Student: Which surface of the target, an Activator of Hsp90 ATPase 1 family protein, does this antibody Fv cover?

Here is the target: MAQEPVFQYTHVEAGLVENVVLRPTESSETYPSGWKYTLHLGTLEDLTLVRFDNAHEDTKGHEHHTAAGDVDDVTFPGMEELLVDFWASADEYWEAVGGDPPRPY

And here is the starting design: VH: EVQLVQSGAEVKKPGESLKISCKGSGYDFTSSFIGWVRQMPGKGLEWMGYILPGSSRTRYSEKFKVQVTISADKSISTAYLQWSSLKASDTAMYYCARRPGFLSDIPAYDVWGQGTLVTVSS VL: DIVMTQTPLSLSVTPGQPASISCRSSQSVTNEVYGKQLHWYLQKPGQSPQLLIYEASNRFSGVPDRFSGSGSGTDFTLKISRVEAEDVGVYYCMQNLRSPHTFGQGTKVEIK

Here is the predicted structure of the unmutated complex.
């Protein structure tokens, strides 16, 4: 079962919304990675720009959603690595709008 | 015991290339960041950038972004700092330091290498 | 860039007396998500920097309890309750909330 988040935030700036939720879980049939997560960048009008989630890890694995509407299955590199990958993708959009979210790595 | 061991001191001329190393041991090298810090003679500390060796993701201070390349070879637990063309102003002590992942309890550079003195002179 | 300003830049202390070092940042280094991304380092003569305090107030492993940190937002303090000879060196505050990560100028602590 999913635990309380060990890390979560929402950052809103310049018309964009960045939302991150990380919940450790016992490694199980539902979440083989041991994590339940949502990493999301979108607009205030609910347009998704970048999203990684594993809501259905046991059947769909780790999904990557793009602004073009593509849904890709990605190999889970580890929670730290995936978050860094998400931030790199999101930062391209943040730079375009002149936003400056915290990045404490 | 967690350790970072850096390559030895270097004496170079302007225009020469250089690659210095930082070898980690006693921990999972791929799960932590390796940062590079410059200390010019008689001066304070300057953060240059980092690498996350598991993915080879890097981030640079804008000041250093075109000056150096940060890389790693995770198969030998080693990070590198590299110049294609050294300048006299690159003369400094260079430290590598480990930062545990930001999901850890200690989000700070907690283990430092011994430093590599780089001297660039005509 | 977040500018970290330390005061004083030099401090001469009688052994056994207290010392206090201030670090002020040009922008907040405290964030509701990441906490207080302000750390203190000591560089003893001829040595690499060593971590003393992380997240403003947490002593790193092996650091004596005479060292304490406090503060939030833009204003932070490192205190040494009773300075000993082994405490000489240069003390740096450092923020890693925003890129580029930045250090203060350093505070040199000497025994008089």
């Amino acid at each position: 079962m999913a635990q309380e988040p060990v890390f979560q935030y929402t950052h809103v700036e310049a018309g964009l919304v960045e939302n991150v939720v990380l919940r450790p879980t016992e490694s199980s049939e539902t979440y083989p990675s041991g994590w339940k997560y949502t990493l999301h960048l979108g607009t205030l009008e609910d347009l998704t720009l970048v999203r990684f989630d594993n809501a259905h890890e046991d059947t769909k694995g780790h999904e990557h959603h793009t602004a073009a509407g593509d849904v890709d299955d990605v190999t889970f590199p580890g929670m730290e690595e995936l978050l860094v990958d998400f931030w790199a993708s999101a930062d391209e959009y943040w730079e375009a709008v002149g936003g400056d979210p915290p990045r404490p790595y | 015991e967690v350790q970072l061991v850096q390559s030895g001191a270097e004496v170079k001329k302007p225009g020469e290339s250089l690659k210095i190393s930082c070898k980690g041991s006693g921990y999972d090298f791929t799960s932590s960041f390796i940062g590079w810090v410059r200390q010019m003679p008689g001066k304070g500390l300057e953060w240059m950038g980092y690498i996350l060796p598991g993915s080879s993701r890097t981030r640079y201070s804008e000041k250093f972004k075109v000056q150096v390349t940060i890389s790693a070879d995770k198969s030998i637990s080693t990070a590198y700092l590299q110049w294609s063309s050294l300048k006299a102003s690159d003369t400094a002590m260079y430290y590598c330091a480990r930062r545990p992942g930001f999901l850890s309890d200690i989000p700070a550079y907690d283990v430092w290498g011994q430093g590599t003195l780089v001297t660039v002179s005509s | 860039d977040i500018v970290m300003t330390q005061t004083p830049l030099s401090l001469s202390v009688t052994p056994g007396q207290p010392a206090s070092i201030s670090c002020r940042s040009s922008q907040s280094v405290t964030n509701e998500v990441y906490g207080k991304q302000l750390h203190w380092y000591l560089q003893k003569p001829g040595q690499s920097p060593q971590l003393l305090i992380y997240e403003a107030s947490n002593r790193f492993s092996g650091v004596p309890d005479r060292f304490s940190g406090s503060g939030s937002g833009t204003d932070f303090t490192l205190k040494i309750s009773r300075v000993e000879a082994e405490d000489v060196g240069v003390y740096y505050c450092m923020q890693n909330l925003r890129s580029p990560h930045t250090f203060g100028q350093g505070t040199k602590v000497e025994i008089k």

Tutor: It covers a helix bearing E80, L83, V84 and W87, a hydrophobic patch on the strands at F7, Y9 and L22, and the C-terminal loop from D100 to Y105. Every structure and outcome here is predicted, and none is measured. Binder residues carry VH or VL, and the rest are the target's. Numbering runs sequentially along each chain rather than following an antibody scheme. Each candidate is built on the best design so far, the baseline, and compared with it.

Student: What does VL N96D, in CDR-L3, do?

Tutor: It comes out behind in the prediction. The asparagine only grazes P104 and Y105, and the aspartate candidate has no reliable placement on the target. A negative charge may be unwelcome so near the target's C-terminus, but that is an inference.

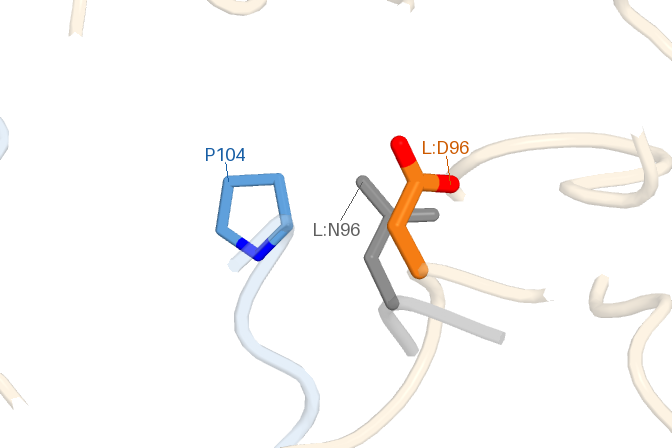
VL N96D beside target P104, with the old side chain gray, the new one orange and the target blue. Here and below, any dashes link polar atoms that lie close in one sampled model; the description keeps to bonds found in a majority of the models.

Student: What about VH F102P in CDR-H3 together with VL V33A in CDR-L1?

Tutor: The pair comes out about level, so the baseline stays. The phenylalanine rests against E80, L83, V84 and W87, and its backbone hydrogen-bonds to E80. Proline, having no amide hydrogen, gives up that bond, and here it loses V84 too. On VL, valine touches F7 and Y9, while the shorter alanine reaches only Y9.

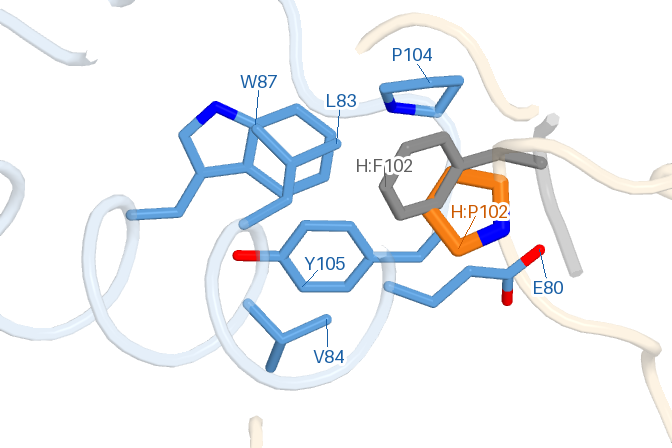
VH F102P with target E80, L83, V84, W87, P104 and Y105.

Student: And VH F102P alone?

Tutor: That comes out ahead and becomes the baseline. Proline sits against E80, V84 and W87, and VH R99 gains contact with Y105. Its ring may steady the loop enough to outweigh the lost hydrogen bond. The comparison also suggests that VL V33A cancels the benefit in the previous candidate, perhaps by letting go of F7.

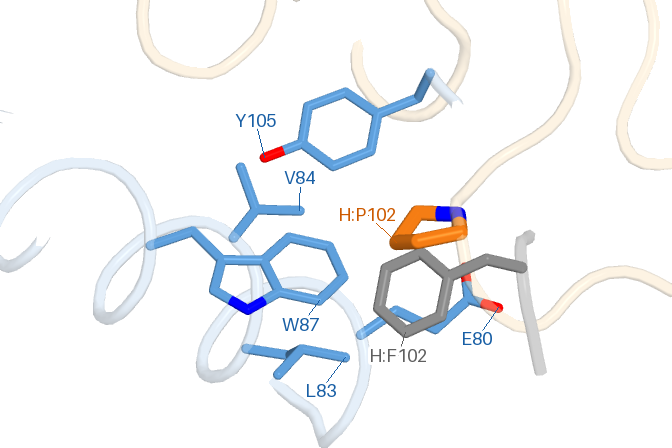
VH F102P with target E80, L83, V84, W87 and Y105.

Student: How does VL Y34M fare in CDR-L1?

Tutor: It falls far behind in the prediction. The tyrosine lies against target F7, P102 and P104, linking the strand patch to the terminal loop. With methionine, the modelled complex is too uncertain to read. A flexible chain is probably a poor substitute for a flat ring against those prolines.

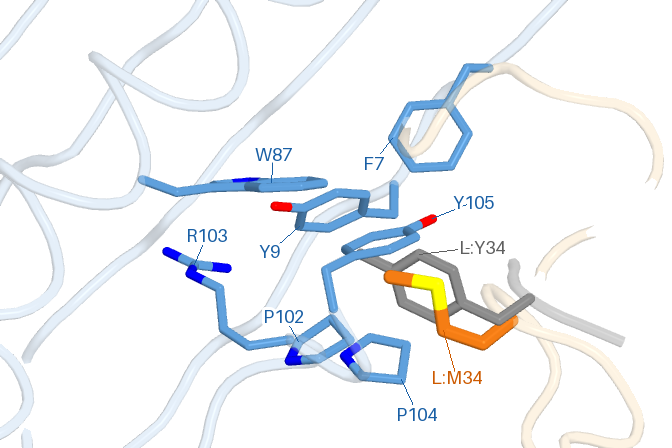
VL Y34M among target F7, Y9, W87 and P102 to Y105.

Student: What happens with VH G101A, in CDR-H3?

Tutor: This candidate comes out far behind. The glycine hardly meets E80, and the alanine version has no dependable pose, so contacts don't explain the result. The loop may need a backbone shape that only glycine adopts easily.

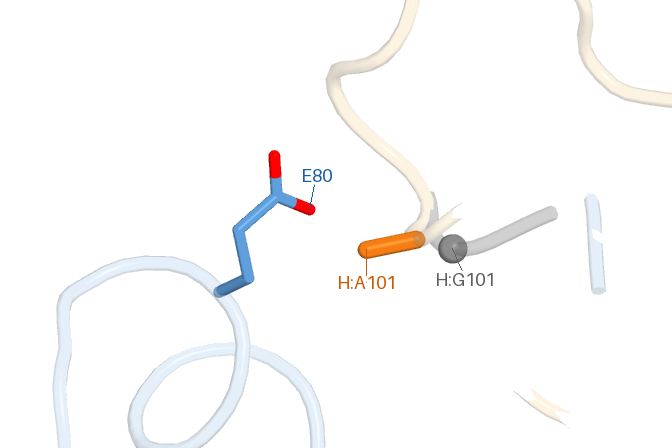
VH G101A next to target E80.

Student: And VH G101R at the same position?

Tutor: Also far behind, again without a trustworthy pose. Arginine could in principle pair with E80 or E81, yet nothing suggests it helps. When a methyl group and a long charged chain both fare poorly, losing glycine is the likely common cause.

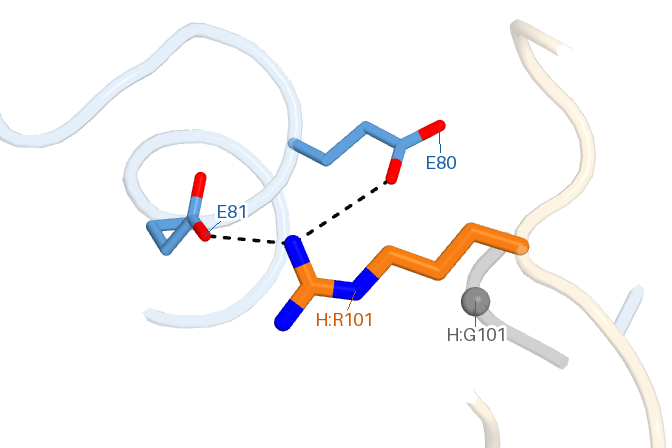
VH G101R near target E80 and E81.

Student: Suppose VH R57S in CDR-H2 is combined with VH L103H in CDR-H3.

Tutor: The prediction puts that far behind. In the baseline, VH R57 touches A88 and forms a salt bridge with D91. VH L103 nestles among F7, L22, M79, E80 and L83, with its backbone hydrogen-bonded to E80. The candidate cannot be placed with confidence. Removing the charge pair or putting a polar ring into a greasy pocket could each hurt, and their effects can't be separated.

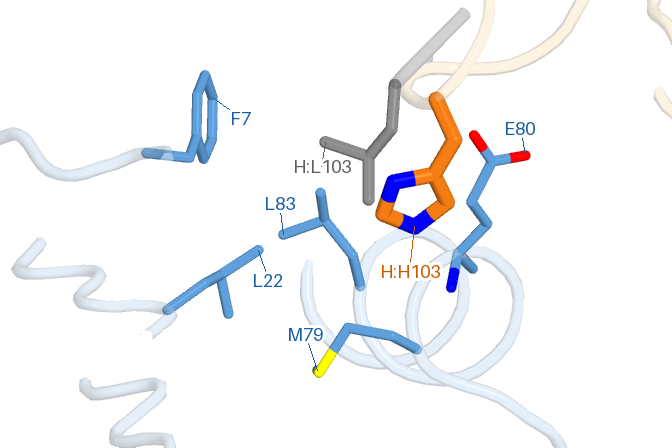
VH L103H, overlaid on the baseline's pose, with target F7, L22, M79, E80 and L83.

Student: How about VH L52V, in CDR-H2, with VL V33Y?

Tutor: They come out far behind, leaving no credible pose to inspect. The leucine rests on V84, and the VL valine on F7 and Y9. Valine may be too short to reach the helix, or tyrosine too bulky for the strand patch, but neither change is isolated.

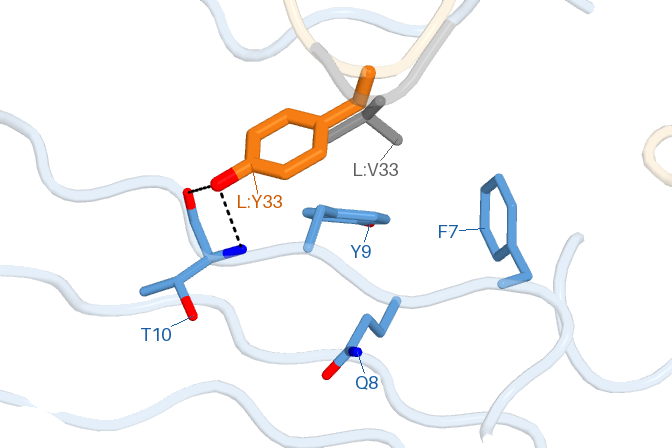
VL V33Y beside target F7, Q8, Y9 and T10.

Student: What does VL Y34W give?

Tutor: It comes out ahead in the prediction and is carried forward. Tryptophan keeps the tyrosine's contacts with F7 and P104, adds W87, R103 and Y105, and hydrogen-bonds to the backbone of target P102. One side chain now spans strand, helix and loop. Taken with the methionine result, this suggests the site favors a broad aromatic surface, with the indole NH as a useful donor.

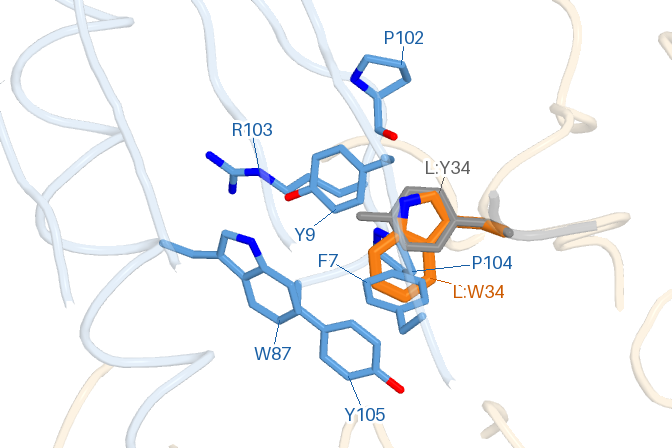
VL Y34W among target F7, Y9, W87 and P102 to Y105.

Student: What if VH G101N is paired with VH P102F?

Tutor: That candidate lands far behind. Asparagine presses against E80, which glycine only brushes. Phenylalanine keeps most of the proline's partners, trading V84 for F7, while neighboring VH L103 loses M79 and L83. The loop tip seems to be seated less well. This fits the earlier results at both positions, though the blame can't be divided.

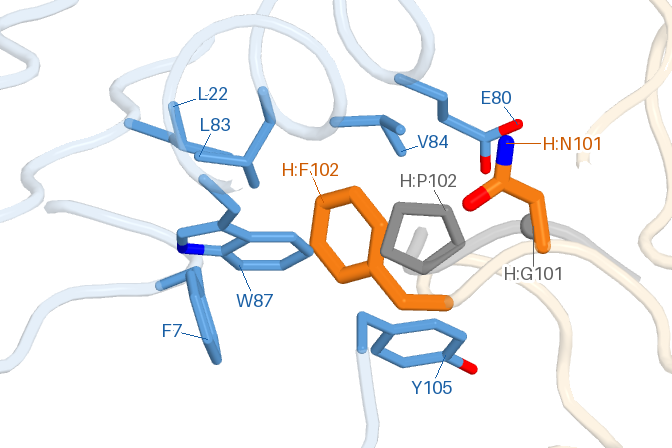
VH P102F and VH G101N with target F7, L22, E80, L83, V84, W87 and Y105.

Student: And VH F33I in CDR-H1 with VH R59Y in CDR-H2?

Tutor: Together they come out far behind. The phenylalanine touches V84 and Y105, whereas isoleucine holds only Y105. The arginine, despite lying near the like charge of R103, makes a salt bridge with D91 and a hydrogen bond to the Y105 backbone. Tyrosine finds no lasting contact. VH P102 also loses L83 and V84, so a looser hold on the helix is a plausible cause.

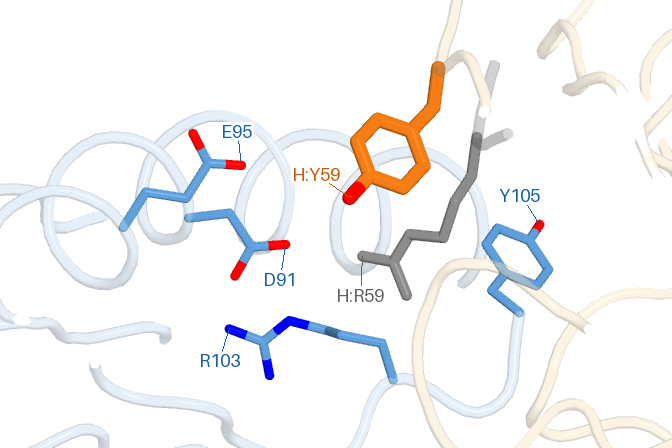
VH R59Y with target D91, E95, R103 and Y105.

Student: Where does VH Y50F, in CDR-H2, stand?

Tutor: About level, and the baseline keeps its tyrosine. Removing the hydroxyl removes a hydrogen bond to the Y105 backbone, but the ring lies against Y105 instead, and VL H101 gains a bond to the P104 backbone. The hydroxyl appears dispensable when the ring remains.

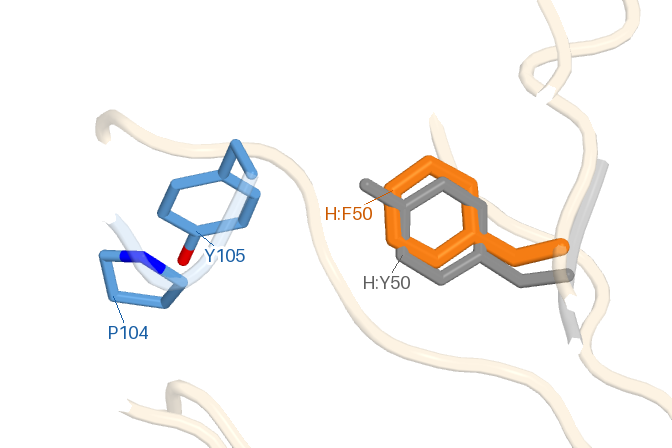
VH Y50F beside target P104 and Y105.

Student: What comes of VH P102L with VL N96L?

Tutor: The pair is far behind in the prediction. The VH leucine gains a backbone hydrogen bond to E80 and touches W87, P104 and Y105, but lacks the proline's packing against E80, L83 and V84. VH L103 loses L83 as well. The VL leucine, like the asparagine before it, only skims the terminal loop. Lost helix contact may matter, but the earlier aspartate shows that VL N96 can be sensitive too.

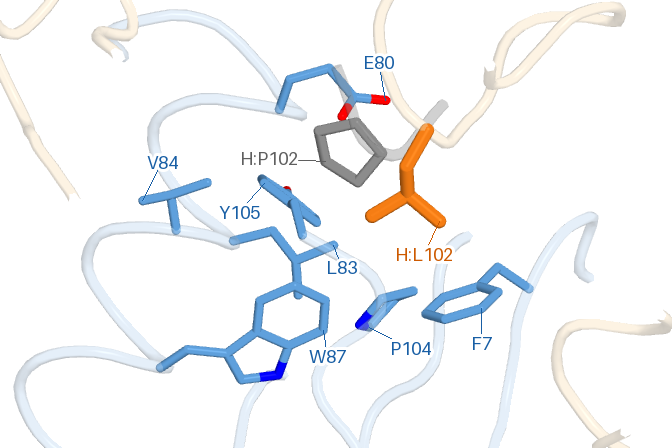
VH P102L with target F7, E80, L83, V84, W87, P104 and Y105.

Student: How does VH P107L do, further along CDR-H3?

Tutor: It comes out far behind. The proline scarcely reaches Y105, and leucine makes no consistent contact. Elsewhere some packing is gained, but VH Y50 and VH R59 both lose their hydrogen bonds to the Y105 backbone. This proline probably acts indirectly, by shaping the loop.

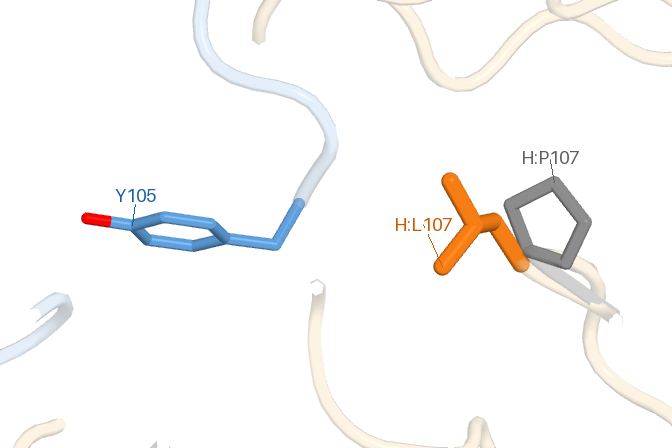
VH P107L near target Y105.

Student: And VH P102H?

Tutor: Histidine comes out behind. It hydrogen-bonds to E80 through both backbone and side chain, and also to the P104 backbone. However, it gives up the proline's packing against L83, V84 and Y105, and VH Y50 and VH R59 again lose their bonds to Y105. Polar groups must shed water to form such bonds, so the new ones may not repay what is lost.

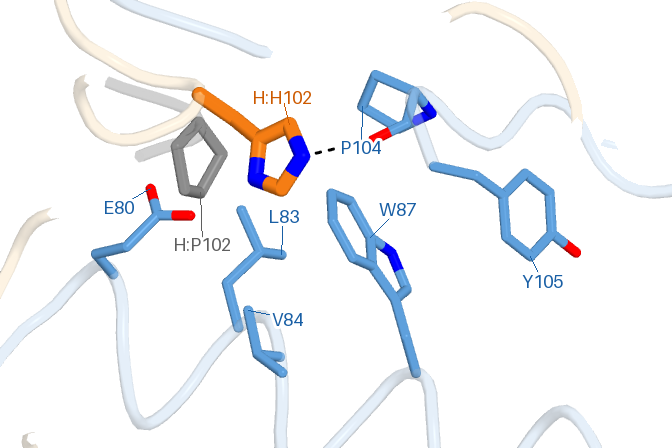
VH P102H with target E80, L83, V84, W87, P104 and Y105.

Student: What about VH L52F with VH R99Q, in CDR-H3?

Tutor: This pair comes out ahead, and both changes join the baseline. Where leucine touches only V84, phenylalanine extends along E80, E81 and V84. Glutamine stays against Y105 but drops the arginine's hydrogen bond to the P104 backbone, which VL H101 now supplies. The salt bridge from VH R57 to D85 is among the other losses. Wider coverage of the helix could explain the gain, but neither change can take the credit alone.

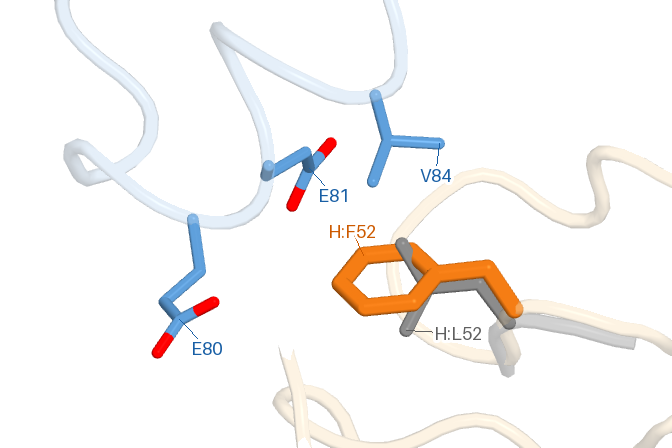
VH L52F against target E80, E81 and V84.

Student: How does VH P102L fare with VL H101R, in CDR-L3?

Tutor: It comes out roughly even, so neither change is kept. Leucine retains the proline's L83, W87 and Y105 contacts, adds F7, and swaps packing against E80 for a backbone hydrogen bond. Arginine bonds to the backbones of R103 and P104, where histidine bonds only to P104. Either leucine is tolerated in this setting or the arginine offsets its cost.

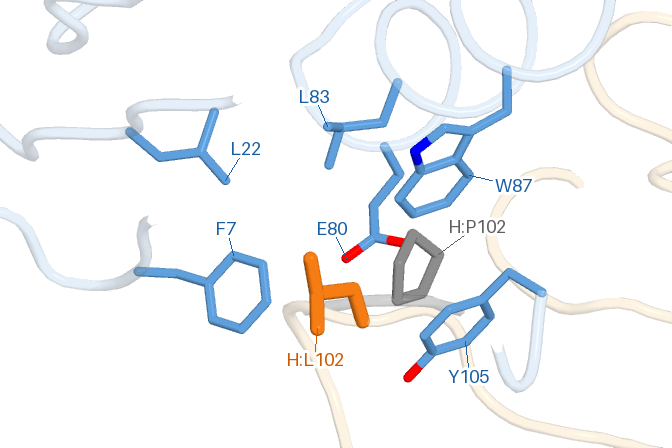
VH P102L with target F7, L22, E80, L83, W87 and Y105.

Student: Which design ranks best overall?

Tutor: The one carrying VH L52F, VH R99Q, VH F102P and VL Y34W. It comes out far ahead of the start, and its interface is predicted with confidence.

Its sequence is: VH: EVQLVQSGAEVKKPGESLKISCKGSGYDFTSSFIGWVRQMPGKGLEWMGYIFPGSSRTRYSEKFKVQVTISADKSISTAYLQWSSLKASDTAMYYCARQPGPLSDIPAYDVWGQGTLVTVSS VL: DIVMTQTPLSLSVTPGQPASISCRSSQSVTNEVWGKQLHWYLQKPGQSPQLLIYEASNRFSGVPDRFSGSGSGTDFTLKISRVEAEDVGVYYCMQNLRSPHTFGQGTKVEIK

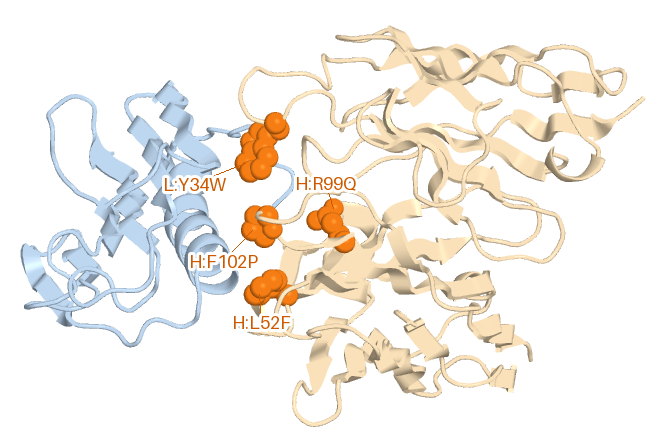
The whole final complex, with the target pale blue, the binder pale orange and the side chains that differ from the start as orange spheres.

Student: So what does this target want from a binder?

Tutor: The predictions favor a nonpolar core that ties its helix, strands and terminal loop together. VL W34 supplies a large aromatic ring touching all three. VH P102 gives compact packing against the helix, doing better than phenylalanine or histidine, while the case for leucine is unsettled. VH L103 fills the pocket by W35, M79 and L83, and VL V33 suits F7 and Y9. Aromatic rings at VH 33 and VH 50 attend to Y105, and VH F52, favored in company with VH Q99, covers more of the helix.

Around that core, the modelled interface pairs VH R59 with D91 and VL R98 with D100, and offers hydrogen bonds to the exposed backbone of the terminal loop.

The predictions also favor keeping VH G101, VH P107 and VL N96, although they hardly touch the target. They count against a side chain at VH 101, a negative charge at VL 96, loss of the ring at VL 34, and trading nonpolar packing at VH 102 for extra hydrogen bonds.